Researcher: The target is an ECF-subfamily RNA polymerase sigma-70 factor from Lentzea.

Target sequence: MEEFSVVYRECYPRVLAYAASHAGSRLAEDITSETFTIAWRKSGQMPSNALPWLLGIARNLVRAAHRQTTTYELTDFPADDDFAVIELRAALSSLSEADQEVLTLIAWHGLAAAEAAQVLGCTTATFFVRLHRARRRLQAALWTPKFDSARESWKTS

Starting minibinder: MSRPYEILKYWVENYKKLQKKVESGEASEDVKELVKIVAKMTNLAEKLIENGSDEDVERFLRKYR

Co-folded model of the target and the binder:
């Protein structure tokens, strides 16, 4: 009981940040609440390092939420973005959800590689291979010149 | 501070911890390159924490849907 309350307080913001980055801010609190409801029911299985276990639960809920999604609206540019940020967001969005997840677990969720591997259900060695590939794909998406309608829209013809 | 600002602040704090590990030589080459790649996006997140409207912050977070 008391150890669950400590885990809740310490891990809540990290679970919330994960849910927001992968399912959007609109669903983030619902996914976080359900994560801790499931964790409370399974608290006899809670490991001493609870965060990767909690994020594994949250990940399952995020994946279930994505299976229910029927339409995306890409309305996500703040008014003051420069082109470098716009291009990075486009490059990230062009990667598979799996590649995006590998990159963001390291960049913004504060996980060590072993912890991220646990969230993803793979070995640490496999995680490093996936990280390498995801990072290369991100750089390729940023580096490669593209002929798309968005970039063609500033032609003066 | 609203909940979307707390999420964004947490991302920036985690990124800065990772950046320090890179600077100290405690990070792999892939991590070093990733930190460079996402730096400008994280700088935008910092500006939104300081000066962004609730709407801008929520829009920034929603991009992953």
């Amino acid at each position: 009981m008391e150890e669950f309350s400590v885990v809740y307080r310490e891990c809540y913001p990290r679970v919330l940040a994960y849910a927001a980055s992968h399912a959007g801010s609109r669903l983030a609190e619902d996914i976080t609440s359900e994560t801790f409801t499931i964790a409370w029911r399974k608290s006899g299985q809670m490991p001493s390092n609870a965060l990767p276990w909690l994020l594994g639960i949250a990940r399952n809920l995020v994946r279930a939420a994505h299976r229910q999604t029927t339409t995306y609206e890409l309305t996500d540019f703040p008014a003051d973005d420069d082109f470098a940020v716009i291009e990075l967001r486009a490059a990230l969005s062009s990667l598979s959800e799996a590649d995006q997840e590998v990159l963001t677990l390291i960049a913004w969720h504060g996980l060590a590689a072993a912890e991220a591997a646990q969230v993803l259900g793979c070995t640490t060695a496999t995680f490093f291979v996936r990280l390498h590939r995801a990072r290369r794909r991100l750089q390729a998406a940023l580096w490669t010149p593209k002929f798309d309608s968005a970039r063609e829209s500033w032609k003066t013809s | 501070m609203s909940r979307p600002y707390e999420i964004l602040k947490y991302w920036v704090e985690n990124y800065k911890k990772l950046q320090k590990k890179v600077e100290s030589g405690e990070a792999s080459e892939d991590v070093k390159e990733l930190v460079k790649i996402v730096a400008k996006m994280t700088n935008l997140a910092e500006k939104l924490i300081e000066n962004g409207s609730d709407e801008d912050v929520e829009r920034f977070l929603r991009k992953y849907r």

Modeller: All structures and outcomes here are computed predictions, not measurements.

Researcher: Binder Ile7 rests on target Leu16, Ala17 and Ala20, Tyr10 hydrogen-bonds to target Arg14, and Met41 meets target Leu88, Arg89, Leu92 and Trp108. Would Ile7→Tyr, Tyr10→Val and Met41→Tyr help or hurt the predicted interaction?

Modeller: Hurt, badly. No reliable bound arrangement emerges. The two new tyrosines may crowd spaces suited to slimmer side chains. The starting design remains the parent sequence, the best so far, on which each mutant is built.

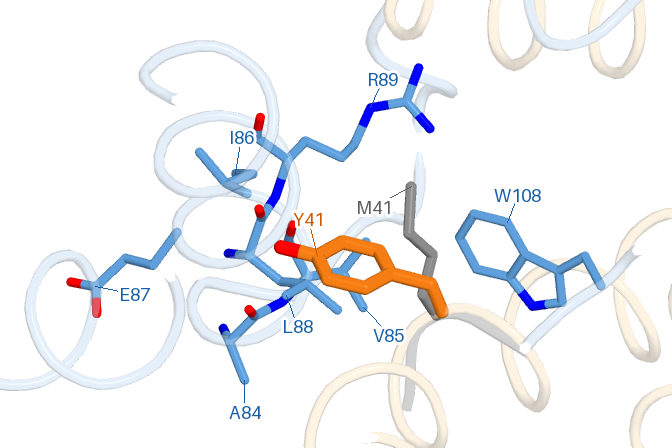
Met41→Tyr overlaid on the parent's pose near target Leu88, Arg89 and Trp108, with the old side chain gray, the new one orange and target residues blue. The close-ups each come from a single predicted structure, whose polar contacts are dashed; some don't hold up in repeat predictions, and the text doesn't count them.

Researcher: From those same contacts, is predicted binding up, down or flat after Ile7→Val and Tyr10→Gln?

Modeller: Flat, so the parent sequence stays. Val7 keeps target Ala17 and Ala20, while Gln10 touches target Arg14 without the hydrogen bond. Binder Trp11 gains one to target Ser21, perhaps offsetting the losses.

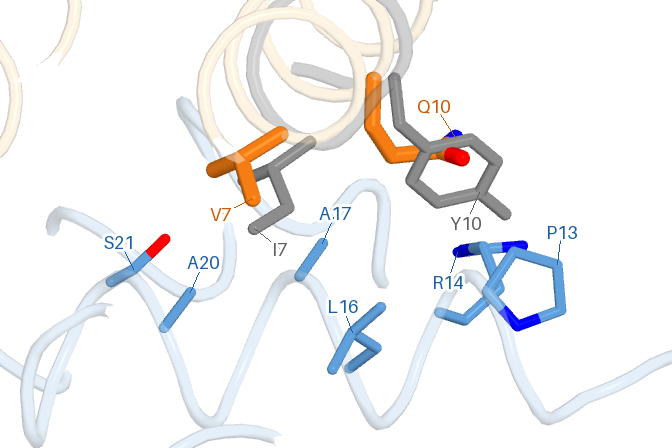
Tyr10→Gln and Ile7→Val beside target Arg14, Ala17 and Ala20.

Researcher: Binder Leu34 sits against target Leu103, Ile106 and Ala107, Met41 against target Leu88 and Trp108, and Arg65 only grazes the target. Would Leu34→Glu, Met41→Leu and Arg65→Lys be a step backward?

Modeller: Yes, predicted binding worsens sharply, and the binder cannot be placed with confidence. My main suspect is Glu34, since burying a charge against a hydrophobic patch is costly.

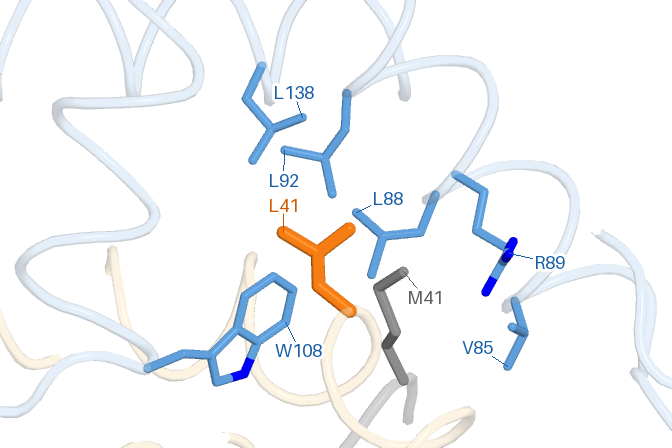
Met41→Leu overlaid on the parent's pose near target Leu88, Leu92 and Trp108.

Researcher: Binder Tyr15 skims target Ala107 and Trp108, and Leu34 covers that hydrophobic patch. Is Tyr15→Leu with Leu34→Val an upgrade over the parent sequence?

Modeller: No, it's a predicted downgrade. Leu15 reaches target Ala107, but Val34 trades the patch for target Arg135, and binder Met41 and Phe60 lose contacts with target Arg89. Valine may be too short to fill leucine's place.

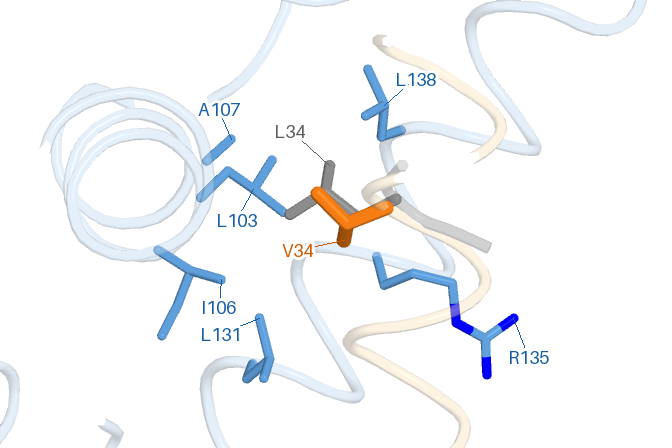
Leu34→Val among target Leu103, Ile106, Ala107 and Arg135.

Researcher: Binder Leu18 leans on target Ile106, Leu48 brushes target Pro78, and Phe60 has a backbone hydrogen bond to target Arg89. Would Leu18→Ile, Leu48→Phe and Phe60→Ala help or hurt?

Modeller: Hurt, heavily, in the prediction. There is no dependable complex whose contacts could explain it. Reshaping a hydrophobic residue on each of the three helices might disturb the binder's own core.

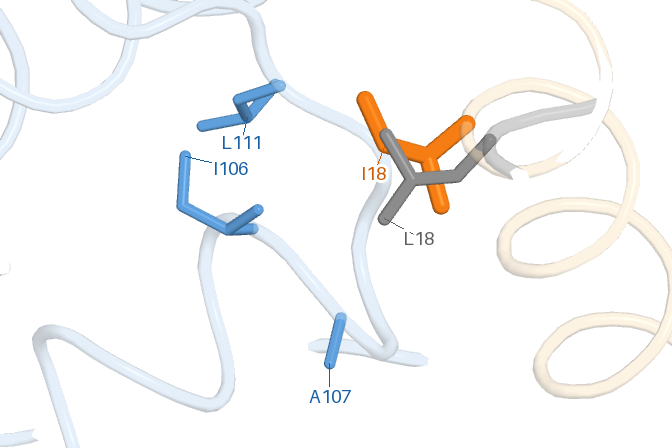
Leu18→Ile beside target Ile106, Ala107 and Leu111.

Researcher: Binder Ile7 lies on target Leu16, Ala17 and Ala20, Trp11 on target Ser21 and Trp108, and Val38 on target Leu88 and Trp108. Up, down or flat after Ile7→Val, Trp11→Ile and Val38→Met?

Modeller: Predicted binding is up, and this mutant becomes the parent sequence. Val7 keeps both alanines, Ile11 touches target Trp108, and Met38 spans target Ala107 and Trp108. Binder Arg65 gains a hydrogen bond to the backbone of target His22, while Phe60 loses its bond. A smaller side chain at 11 and a longer, flexible one at 38 may fit better around the target's tryptophan, though neither change is isolated.

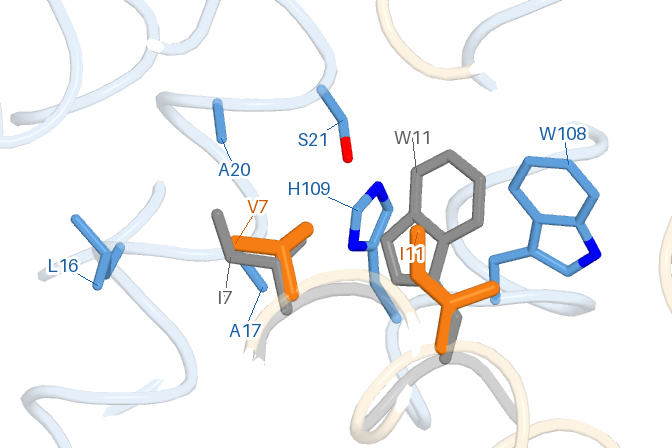
Ile7→Val and Trp11→Ile near target Ala17, Ala20, Ser21 and Trp108.

Researcher: Binder Arg3 forms a salt bridge with target Glu29, Phe60 now touches target Trp108, and Tyr64 meets target Leu92 and Trp108. Would Arg3→Tyr, Phe60→Tyr and Tyr64→Glu be a step backward?

Modeller: Yes, modelled binding worsens and the binder shifts. Tyr3 lies against target Leu16 and Ser25, Tyr60 hardly reaches the target, and Glu64 makes no lasting contact. Losing aromatic cover over target Trp108 is a plausible cause.

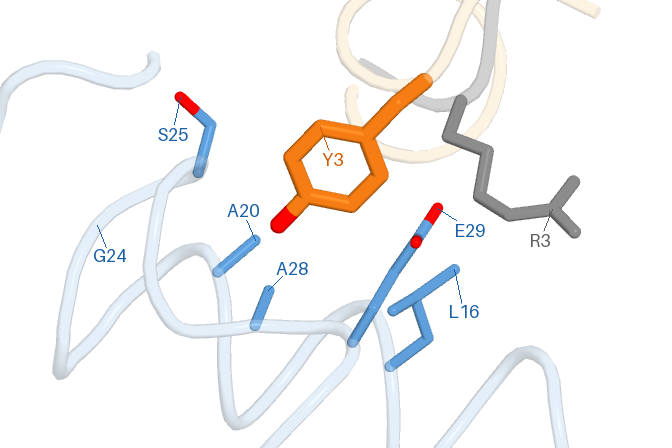
Arg3→Tyr near target Leu16, Ser25 and Glu29.

Researcher: Binder Asn14 hydrogen-bonds to the backbone of target Trp108, Met41 contacts target Leu88, Arg89 and Trp108, and Leu61 grazes target Ala20 and Ser21. Are Asn14→Ile, Met41→Asp and Leu61→Gln an upgrade?

Modeller: No, a large predicted downgrade, with no convincing placement. Isoleucine's side chain cannot make that hydrogen bond, and aspartate brings charge into largely hydrophobic surroundings. Either could be responsible.

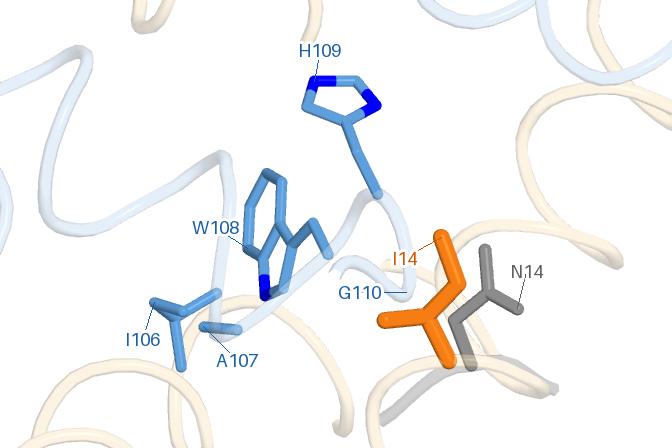
Asn14→Ile overlaid on the parent's pose beside target Trp108, His109 and Gly110.

Researcher: Binder Met38, Phe60 and Tyr64 all touch target Trp108. Would Met38→Glu, Phe60→Ala and Tyr64→Pro help or hurt?

Modeller: They are predicted to hurt severely, leaving the binder's position uncertain. Together they probably strip much of the packing from that tryptophan, and proline may also distort the end of the binder's third helix.

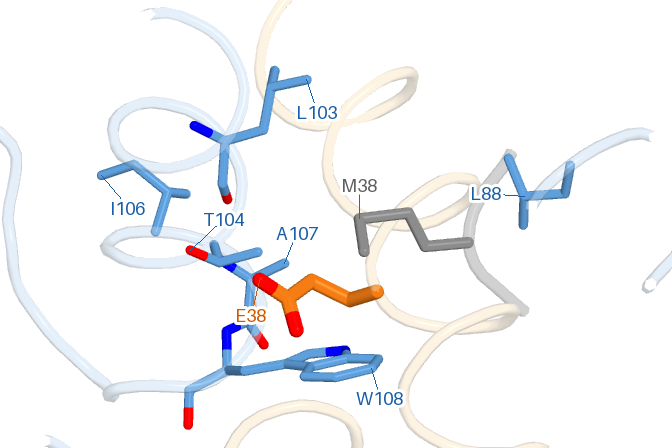
Met38→Glu overlaid on the parent's pose near target Ala107 and Trp108.

Researcher: Binder Tyr10 hydrogen-bonds to target Arg14, Leu34 contacts target Leu103 and Ala107, and Arg59 rests on target Pro78. Up, down or flat after Tyr10→Phe, Leu34→Val and Arg59→Glu?

Modeller: Down, in the prediction. Phe10 keeps only target Ala17, and Val34 touches target Leu103 and Arg135 but loses Ala107. Binder Glu59 and Phe60 do gain backbone hydrogen bonds to target Arg89. Both Val34 mutants fall behind, suggesting that leucine's reach matters, though each carries other changes.

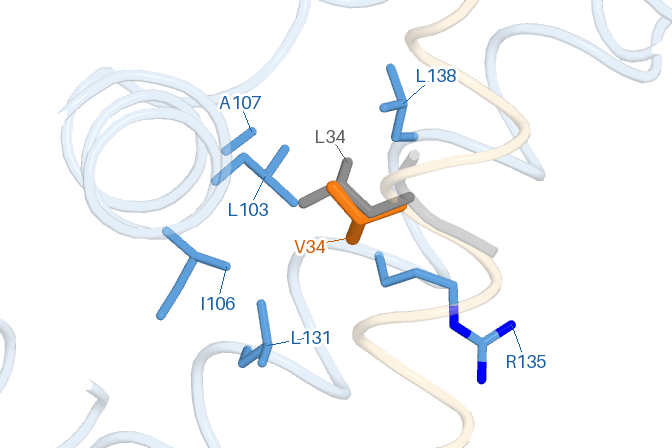
Leu34→Val beside target Leu103, Ala107 and Arg135.

Researcher: Binder Arg3 touches target Leu16 and pairs with target Glu29, Pro4 has no regular partner, and Ile37 meets target Leu138 and Gln139. Would Arg3→Leu, Pro4→Glu and Ile37→Leu be a step backward?

Modeller: No, a predicted step forward, and all three enter the parent sequence. Leu3 covers target Leu16, Ala20 and Ser25, Glu4 hydrogen-bonds to that serine, and Leu37 adds target Arg135 and Leu142. Binder Tyr10 also gains a hydrogen bond to target His109. Broader packing may outweigh the lost salt bridge and two hydrogen bonds lost elsewhere, but the credit belongs to the set.

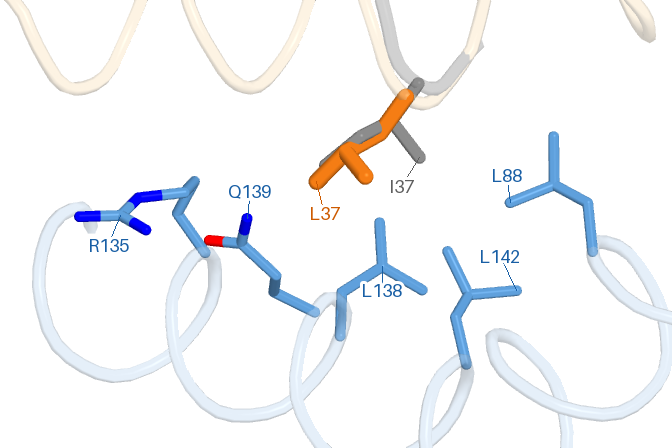
Ile37→Leu among target Arg135, Leu138, Gln139 and Leu142.

Researcher: Binder Leu37 holds those four contacts, Val7 touches target Ala17, and Leu44 touches target Val85. Are Val7→Glu, Leu37→Lys and Leu44→Ala an upgrade?

Modeller: No, a steep computed downgrade, without a trustworthy complex. Two nonpolar contacts become charged and a third shrinks, which probably leaves too little hydrophobic surface to bury.

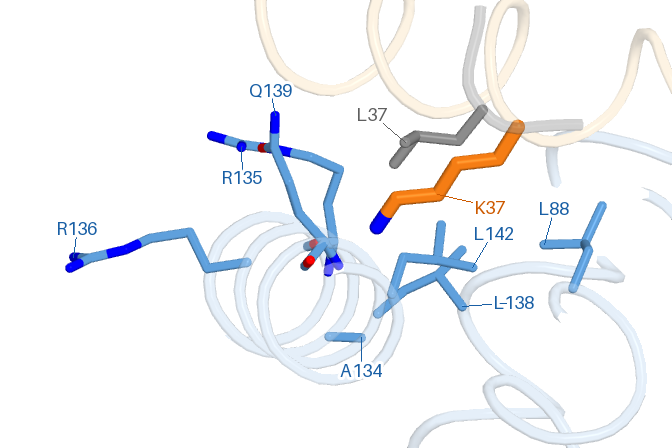
Leu37→Lys overlaid on the parent's pose near target Arg135, Leu138 and Leu142.

Researcher: Binder Ile11 touches target Trp108, Leu37 lies along the target helix bearing Leu138, and Arg59 skims the area around target Pro78. Would Ile11→Gln, Leu37→Phe and Arg59→Lys help or hurt predicted binding?

Modeller: Hurt. Yet Gln11 keeps target Trp108 and hydrogen-bonds to target Ser21, Phe37 retains all four partners, and Lys59 settles on target Pro78. These contacts don't explain the drop, though binder Tyr10 losing its bond to target His109 may contribute.

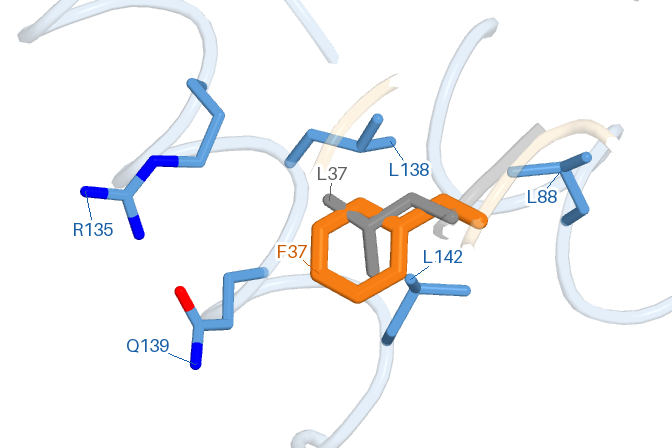
Leu37→Phe among target Arg135, Leu138, Gln139 and Leu142.

Researcher: Binder Leu34 covers target Leu103, Ile106 and Ala107, and the backbone of Phe60 again bonds to target Arg89. Up, down or flat after Leu34→Glu and Phe60→Tyr?

Modeller: Predicted binding is far down. Glu34 still touches target Leu103 and Ala107, while Tyr60 keeps the backbone bond and adds target Phe77 and Trp108. But the binder shifts, and its Tyr10 leaves target His109. A carboxylate on a nonpolar patch is the likely problem: it gives up water without gaining a polar partner.

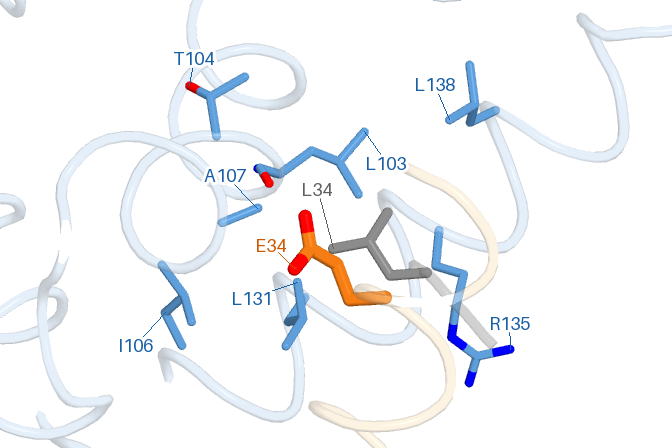
Leu34→Glu beside target Leu103, Ile106 and Ala107.

Researcher: Binder Glu4 bonds to target Ser25, Asn14 bonds to the backbone of target Trp108, and Lys63 contacts target Asp76, Phe77 and Arg89. Would Glu4→Asp, Asn14→Phe and Lys63→Ala be a step backward?

Modeller: Yes, expected binding worsens greatly, and no clear docking emerges. Like isoleucine, phenylalanine at 14 lacks asparagine's hydrogen-bonding amide, and it may also crowd the target's loop. The other two changes could contribute.

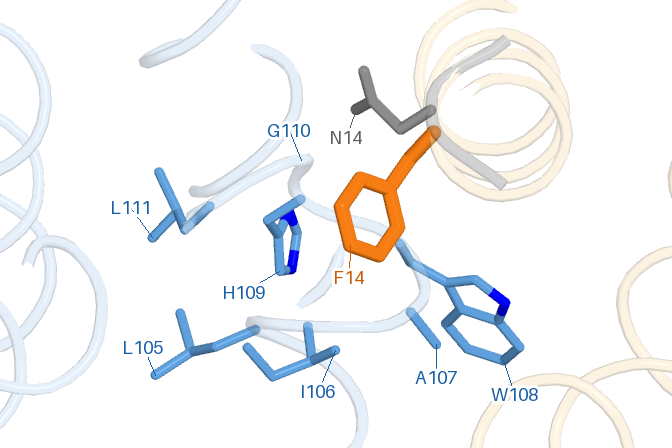
Asn14→Phe overlaid on the parent's pose near target Trp108, His109 and Gly110.

Researcher: Binder Tyr10 touches target Arg14 and Ala17 and bonds to target His109, Leu18 meets target Ile106, and Lys40 forms a salt bridge with target Asp82. Are Tyr10→Met, Leu18→Met and Lys40→Gln an upgrade?

Modeller: No, a major predicted downgrade. Met18 keeps target Ile106, but Met10 contacts only target Pro13 and Ala17, and Gln40 scarcely meets the target. Losing the hydrogen bond and the salt bridge together may account for it.

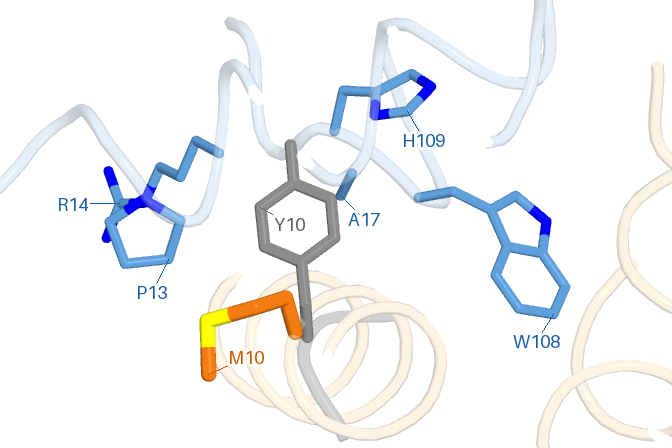
Tyr10→Met near target Pro13, Arg14, Ala17 and His109.

Researcher: Binder Asp30 hydrogen-bonds to target His132 and pairs with target Arg135, Leu37 packs around target Leu138, and Phe60 has its backbone bond to target Arg89. Would Asp30→Pro, Leu37→Gln and Phe60→Leu help or hurt?

Modeller: Hurt, by a wide predicted margin, with the bound position unresolved. Proline cannot replace aspartate's polar links, and glutamine is less hydrophobic than leucine, so two holds on the same target helix probably weaken at once.

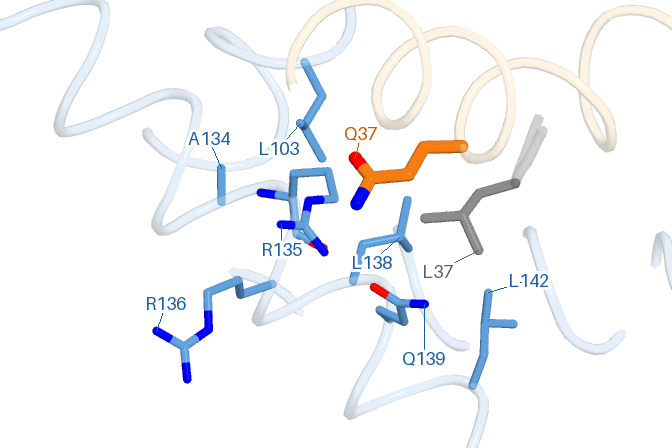
Leu37→Gln overlaid on the parent's pose beside target Arg135, Leu138 and Gln139.

Researcher: Binder Met41 contacts target Leu88, Arg89 and Trp108, while Asp56 has no consistent target contact. Up, down or flat after Met41→Leu and Asp56→Glu?

Modeller: Predicted binding is up, and both changes are kept. Leu41 has the same partners, and Glu56 still has none. Binder Thr42 gains a hydrogen bond to target Trp108 and Phe60 packs against that ring, although contacts with target Leu142 and Val85 drop away. The less flexible leucine may organize the packing here, but an indirect effect of Glu56 is possible. This also suggests Leu41 was not the trouble when it accompanied Glu34.

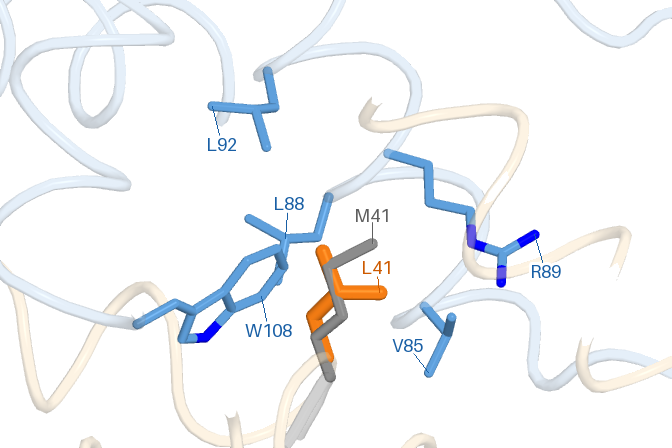
Met41→Leu among target Leu88, Arg89 and Trp108.

Researcher: Which design is best overall?

Modeller: That mutant, predicted to be far better than the start, with a confidently modelled interface. It carries Arg3→Leu, Pro4→Glu, Ile7→Val, Trp11→Ile, Ile37→Leu, Val38→Met, Met41→Leu and Asp56→Glu.

Final sequence: MSLEYEVLKYIVENYKKLQKKVESGEASEDVKELVKLMAKLTNLAEKLIENGSDEEVERFLRKYR

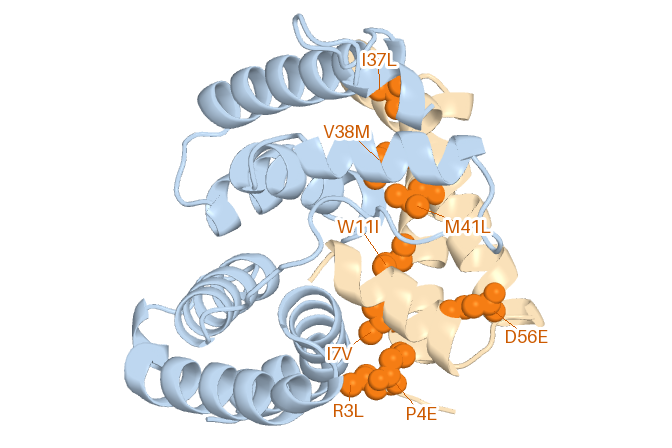
The final complex, with the target pale blue, the binder pale orange and side chains that differ from the start as orange spheres.

Researcher: What does this target want from a binder?

Modeller: The predictions favor a hydrophobic enclosure for target Trp108, built from binder Ile11, Met38 and Leu41 and the aromatic Phe60 and Tyr64. They also favor leucine at binder position 34, against target Leu103, Ile106 and Ala107, and at 37, against target Arg135, Leu138 and Gln139. At the edge, binder Leu3 and Val7 supply further nonpolar packing.

Around these, they favor well-placed polar groups: binder Asn14 for the backbone of target Trp108, Thr42 for that same residue, Tyr10 for target His109, Glu4 for target Ser25, and Asp30 for target His132 and Arg135.

They disfavor mutants that put charge at binder positions 34, 37, 38 or 41, shorten Leu34, make position 14 hydrophobic, or remove the rings at 60 and 64. Since the changes always come in groups, each preference is an inference, best supported where several mutants agree, as they do on keeping leucine at 34 and 37.